Swapping residues in an antibody Fv against a DUF1876 protein

The target is a DUF1876 domain-containing protein from Actinomycetes: MQAKQWTVQIFISEDGDETHARAVLTTRDTSTVTGRGVARKNPVDRSIPEIGDELAVSRALEDLAIRLHDVASDDIVQLAGPVLR

The starting Fv, numbered sequentially along each chain: VH: QVQLVQSGGGVVQPRRSLRLSCAASGFTFSEKLMHWVRQAPGKGLEWVAVIIFNRGNTYYADSVKGRFTVSRDNSKNTLYLQMNSLRAEDTSVYYCARLLPLKDSSGEYTWGLDTWGQGTLVTVSS VL: QPVLTQPPSASGSPGQRVTISCSGSSSKFEDEPINWYQQLPGTAPKLLIYSNNERRSGVPDRFSGSKSGTSASLAISGLQSEDEAVYYCAAEDPSLYPSWVFGGGTKLTVL

All structures and binding outcomes here are computed predictions, with no measurements behind them.

Does VH E108Q/Y109H/W111D with VL S95N hurt or help binding?

Result: Hurts, badly, in the prediction. Originally, VH Y109 rests against target V33 and V71, while VH W111 lies on R67 and V71 and hydrogen-bonds to D70. The variant has no reliable pose, plausibly because it loses these large rings and puts an acid near target D70.

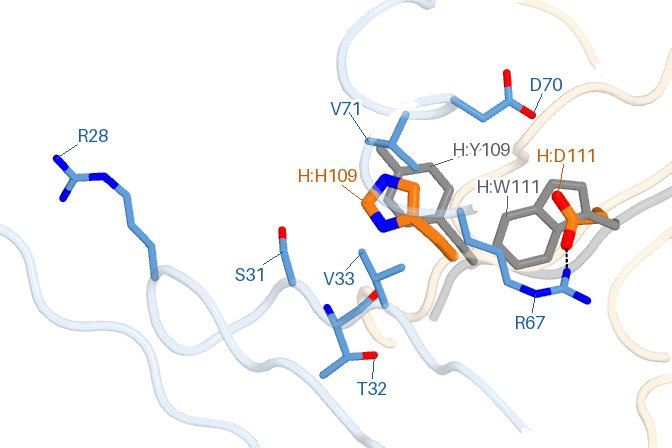
VH Y109H/W111D near target V33, R67, D70 and V71, with old side chains gray, new ones orange and the target blue. Throughout, dashed lines are the polar contacts of just the one model drawn; the text counts only contacts that most of the models share.

Which way does affinity move with VH S105R/G107M?

Result: Upward, as modelled, and both swaps stay. Position 105 makes no lasting contact either way, and M107 keeps glycine's backbone hydrogen bond to target T32. VH K32 gains a hydrogen bond to target S73, but the swapped residues' contacts don't explain the improvement.

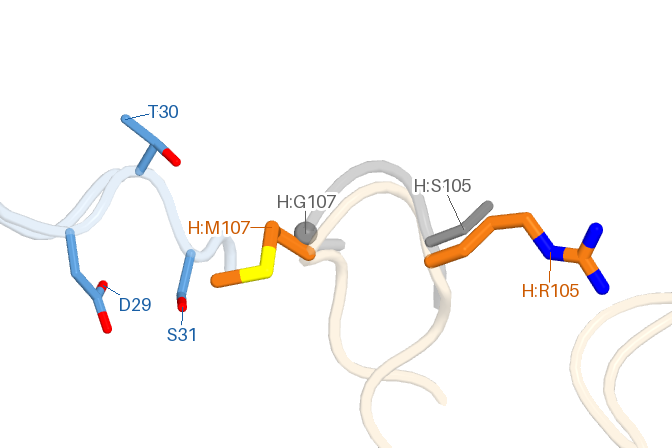
VH S105R/G107M beside target D29, T30 and S31.

What would you expect VH K32N/W111A to do to binding?

Result: Probably weaken it greatly. No dependable pose emerges. Asparagine cannot form K32's salt bridge to target D70, and alanine cannot replace tryptophan's hydrogen bond to that same acid. Either loss could matter.

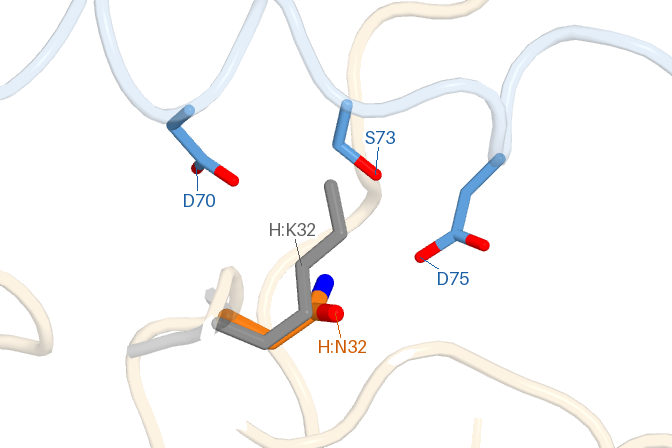
VH K32N laid onto the earlier pose, near target D70, S73 and D75.

Claim: VH F53Y with VL Y97P beats the best design so far. Agree or disagree?

Result: Disagree; predicted binding is about equal, so neither is kept. Tyrosine preserves phenylalanine's packing against target I66 and H69, though not D70, suggesting that either ring serves. VL position 97 trades contact with target D63 for R36.

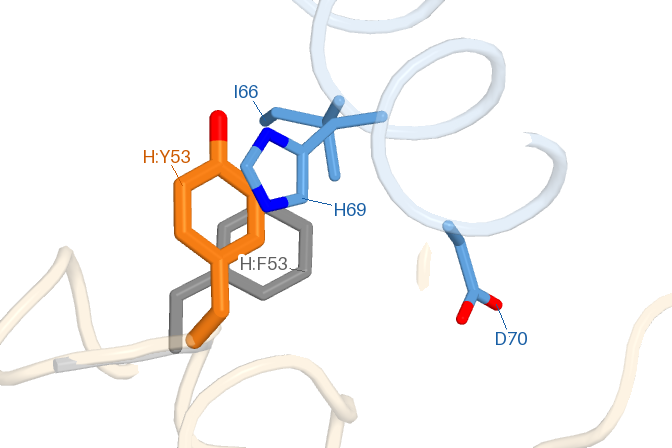
VH F53Y beside target I66, H69 and D70.

Is binding hurt or helped by VH R55G/K103Y/W111F with VL Y97P?

Result: Hurt, by prediction. VH Y103 retains the hydrogen bond to target S31, and contacts appear elsewhere. But F111 lacks tryptophan's ring NH, losing the hydrogen bond to target D70 as well as contact with V71. That is a likely cost, though not an isolated one.

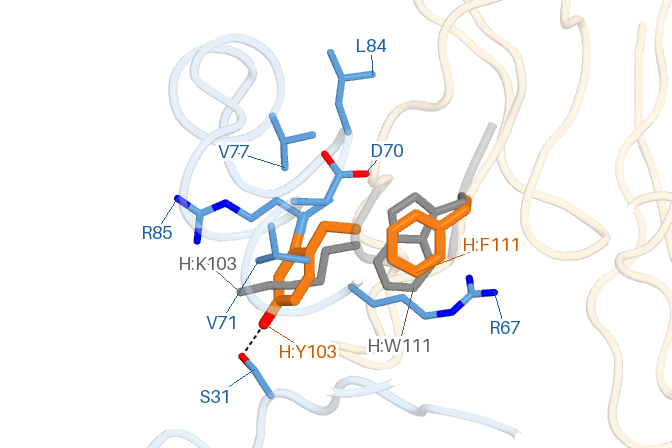
VH K103Y/W111F with target S31, R67, D70 and V71.

In which direction does VH F53T/P101S move affinity?

Result: Sharply downward, in the model, with no trustworthy pose. F53 covered target I66, H69 and D70, and P101 sat against D70 and V71. Small polar replacements probably fill those spaces poorly.

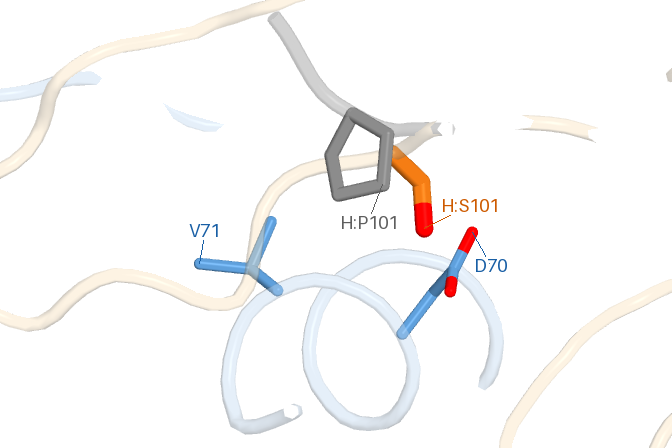
VH P101S overlaid on the earlier pose, beside target D70 and V71.

What, if anything, should VH L100K with VL P94F/S95N/L96H do to binding?

Result: Probably strengthen it, and all four carry forward. Where leucine had no stable contact, VH K100 forms a salt bridge with target D74 and touches I76. VL F94 newly leans on target R36, while VH K32 loses its bond to S73. A positive charge suits this acidic stretch, but the credit belongs to the group.

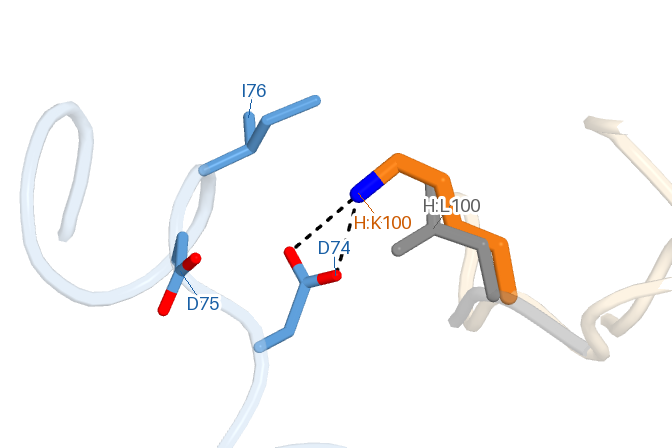
VH L100K near target D74, D75 and I76.

Claim: VH E108D with VL S27Y makes a better binder. Agree or disagree?

Result: Disagree; the modelled binding is about level, and both are dropped. VH position 108 goes from grazing target T32 to hydrogen-bonding with it, while VL position 27 exchanges a hydrogen bond to target D15 for packing. These may offset each other, or both may matter little.

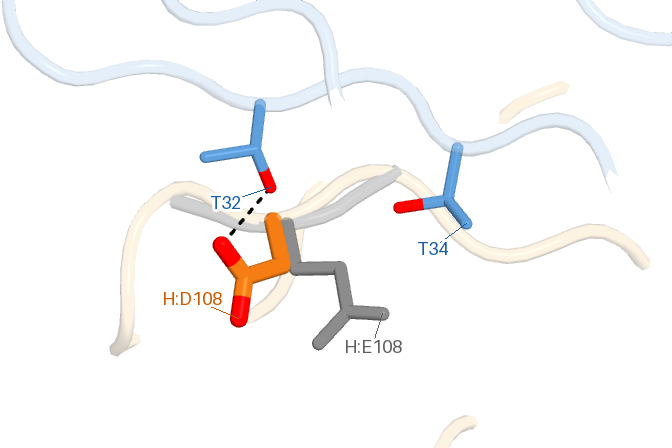
VH E108D beside target T32 and T34.

Does VH L33I/Y109Q with VL K28L/N95D hurt or help?

Result: It hurts predicted binding severely. VH Q109 keeps tyrosine's partners, VL L28 settles against target H20, and VL D95 gains a salt bridge to R40. However, VH I33 loses leucine's contact with target I66. Poorer nonpolar packing may contribute, but the contacts hardly explain so large a fall.

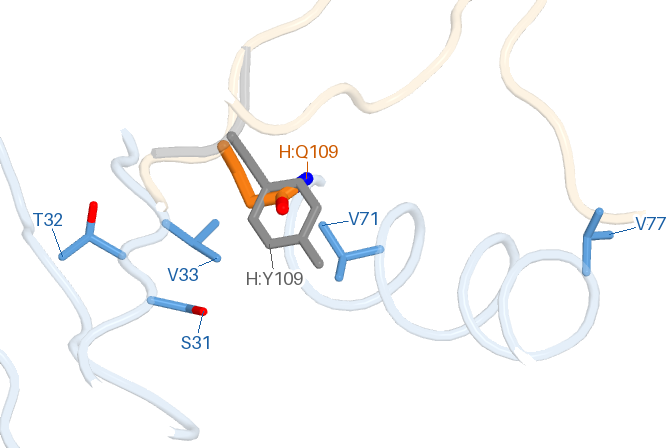
VH Y109Q among target S31, T32, V33 and V71.

Where does affinity go with VH N54D/L99F?

Result: Upward, by prediction, giving a new best design so far. Position 54 stays off the target, and F99 only brushes target R67 and D70. The effect may be indirect: VL K28 gains a hydrogen bond to target H20 and VL H96 meets R59, though VL S27 loses its bond to D15.

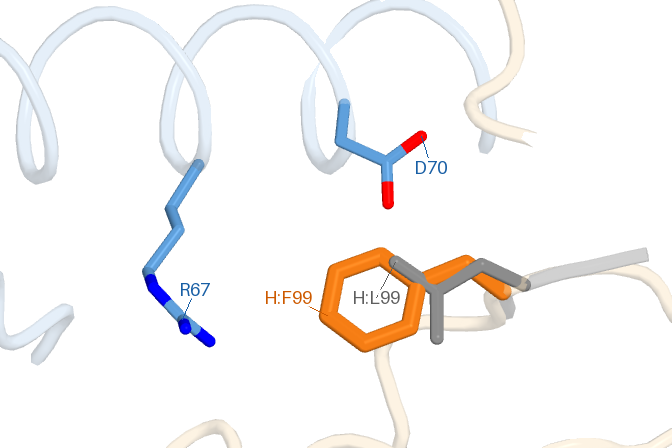
VH L99F near target R67 and D70.

What would you expect from VH F53I/P101Y?

Result: Probably weaker binding. Y101 keeps proline's partners and adds a hydrogen bond to target D74, but I53 loses phenylalanine's contact with target I66, and VH L33 slips off D70. The extra bond apparently cannot make up for the altered fit.

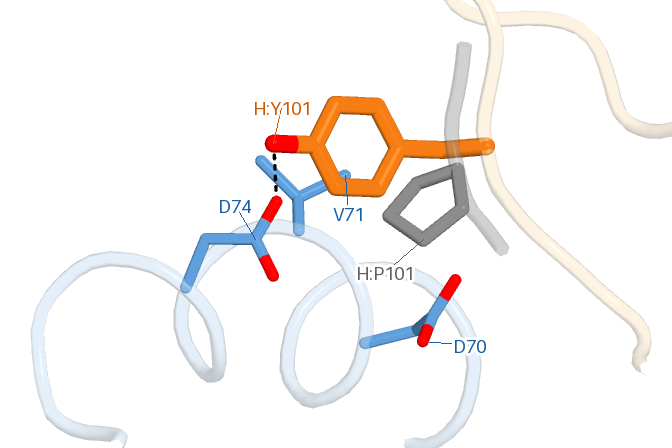
VH P101Y against target D70, V71 and D74.

Claim: VH P101K/K103Q improves on the best design so far. Agree or disagree?

Result: Disagree; it is predicted to bind worse. Q103 preserves the hydrogen bond to target S31, and K101 gains a salt bridge to D74 and a bond to V71's backbone. Yet position 101 and VH L33 both lose target D70. Proline's compact, rigid ring may matter more here than added polar bonds.

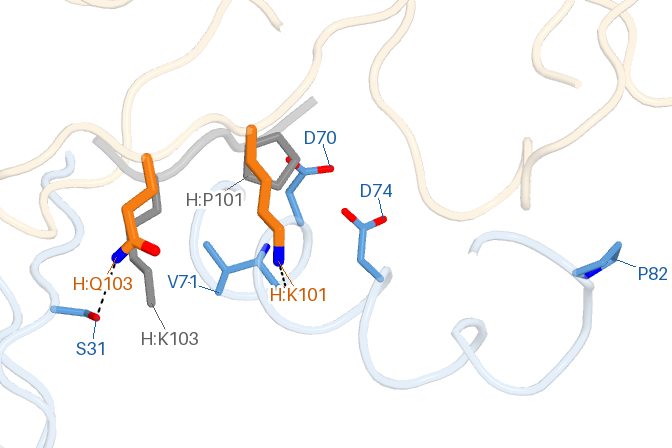
VH P101K/K103Q with target S31, D70, V71 and D74.

Does VH F99Y with VL E92D hurt or help binding?

Result: Hurts, as computed. VH Y99 adds a hydrogen bond to target R67, and the shorter VL D92 retains its salt bridge there. Despite gains elsewhere, VL K28 loses its bonds to target D15 and H20, and VL E32 its salt bridge to R36, which may explain the decline.

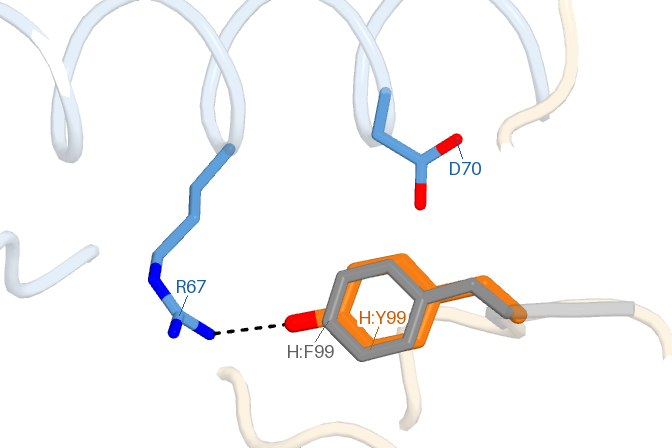
VH F99Y beside target R67 and D70.

Which direction does affinity take with VH M107S/Y109P/W111E and VL H96W?

Result: Far downward, in the prediction, and the pose becomes uncertain. Proline lacks the backbone NH that position 109 may need to pair with target T32, and glutamate replaces the tryptophan that bonded to D70. The effect of changing VL H96, which touched target R59, cannot be separated out.

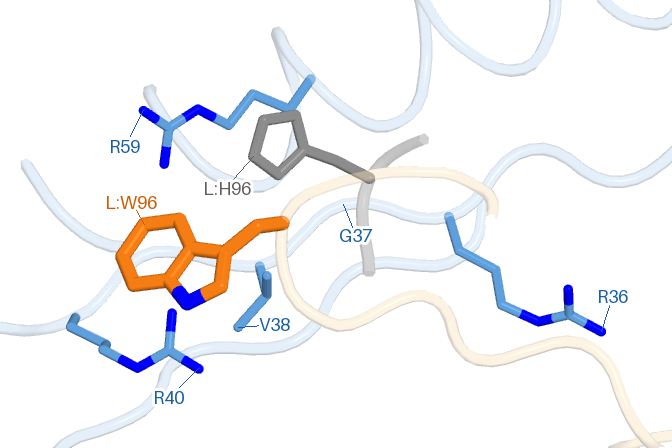
VL H96W laid onto the earlier pose, near target R36, V38, R40 and R59.

What should VH E108T/W111E do to binding strength?

Result: Probably weaken it drastically; again no pose is convincing. E108 only skimmed target T32 and T34, so suspicion falls on W111E. Glutamate gives up the ring's broad packing and could repel target D70, even with R67 nearby.

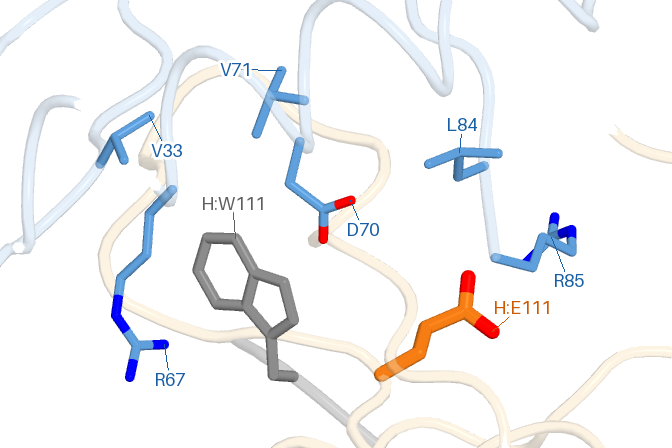
VH W111E overlaid on the earlier pose, near target R67, D70 and V71.

Claim: VH I52A/F53D/L102I with VL R56K binds better. Agree or disagree?

Result: Disagree; predicted binding is much worse. VH I52 and F53 both touched target I66, with F53 also on H69. Their replacements hold neither, and the pose moves. The other swaps sit off the target, so the lost hydrophobic cover is the likelier cause.

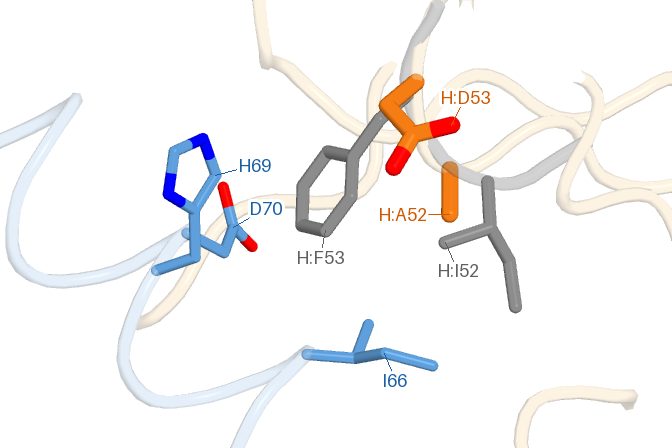
VH I52A/F53D near target I66, H69 and D70.

Does VH F53K/Y109F with VL Y50G/N95T hurt or help?

Result: Hurts, in the model. VH F109 keeps most of tyrosine's contacts, losing target S31, but K53 leaves I66 and H69. The Fv repositions, and VL loses its bond to target H20 and contact with R59 while gaining a bond to D63. This again suggests that VH position 53 needs a ring.

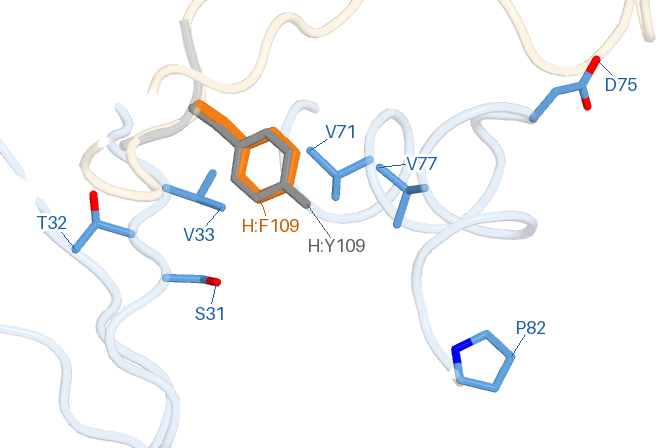
VH Y109F among target S31, T32, V33 and V71.

Which way does VH L33V/P101G/L102G with VL F94Y move affinity?

Result: Steeply downward, by prediction, with no settled pose. VH L33 touched target I66 and D70, and P101 touched D70, V71 and D74. Shrinking both likely leaves gaps, and adjacent glycines may loosen CDR-H3.

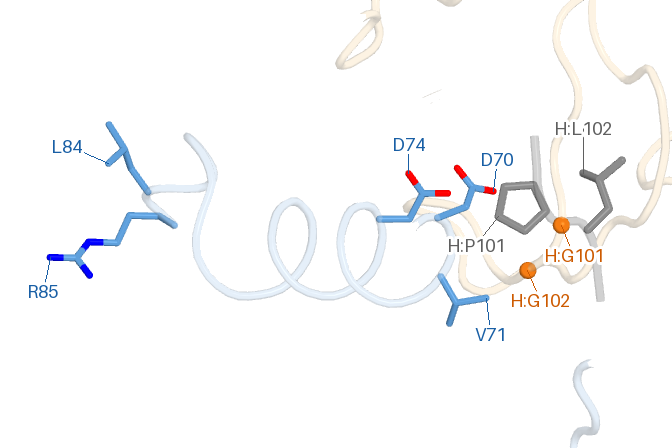
VH P101G/L102G near target D70, V71 and D74.

The overall best design comes from round 10 and carries VH N54D/L99F/L100K/S105R/G107M and VL P94F/S95N/L96H. It has a confidently modelled interface and is predicted to bind far better than the start: VH: QVQLVQSGGGVVQPRRSLRLSCAASGFTFSEKLMHWVRQAPGKGLEWVAVIIFDRGNTYYADSVKGRFTVSRDNSKNTLYLQMNSLRAEDTSVYYCARFKPLKDRSMEYTWGLDTWGQGTLVTVSS VL: QPVLTQPPSASGSPGQRVTISCSGSSSKFEDEPINWYQQLPGTAPKLLIYSNNERRSGVPDRFSGSKSGTSASLAISGLQSEDEAVYYCAAEDFNHYPSWVFGGGTKLTVL

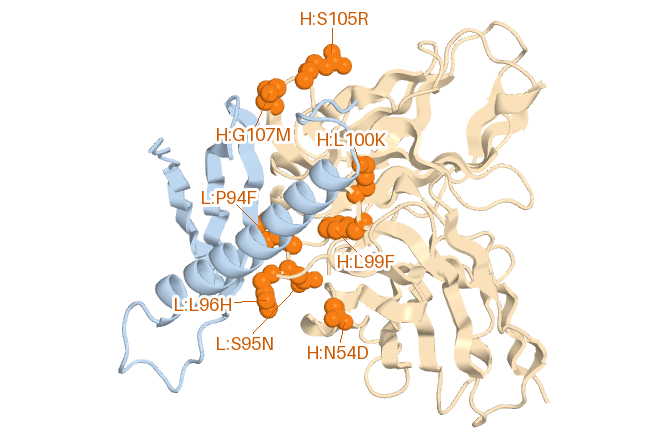
The final complex, with the target pale blue, the binder pale orange and changed side chains as orange spheres.

The predictions favor a binder that covers the target helix from I66 to D74 with close-fitting, largely nonpolar side chains: VH L33 and I52, an aromatic ring at 53, proline at 101 and tryptophan at 111. VH K32 and K100 meet the helix's acids, D70 and D74. On the neighboring strand, VH M107 and Y109 pair with target T32 through their backbones, while the tyrosine ring spans target V33 and V71. VL supplies complementary charges: K28 for target D15 and E18, E32 for R36, and E92 for R67.

Swaps mostly need to be judged in groups here, but the improvements all came at positions whose side chains had little hold on the target. The predictions argue against shrinking the packing residues, putting charges at VH 53 or 111, or giving up a snug fit for an extra hydrogen bond or salt bridge.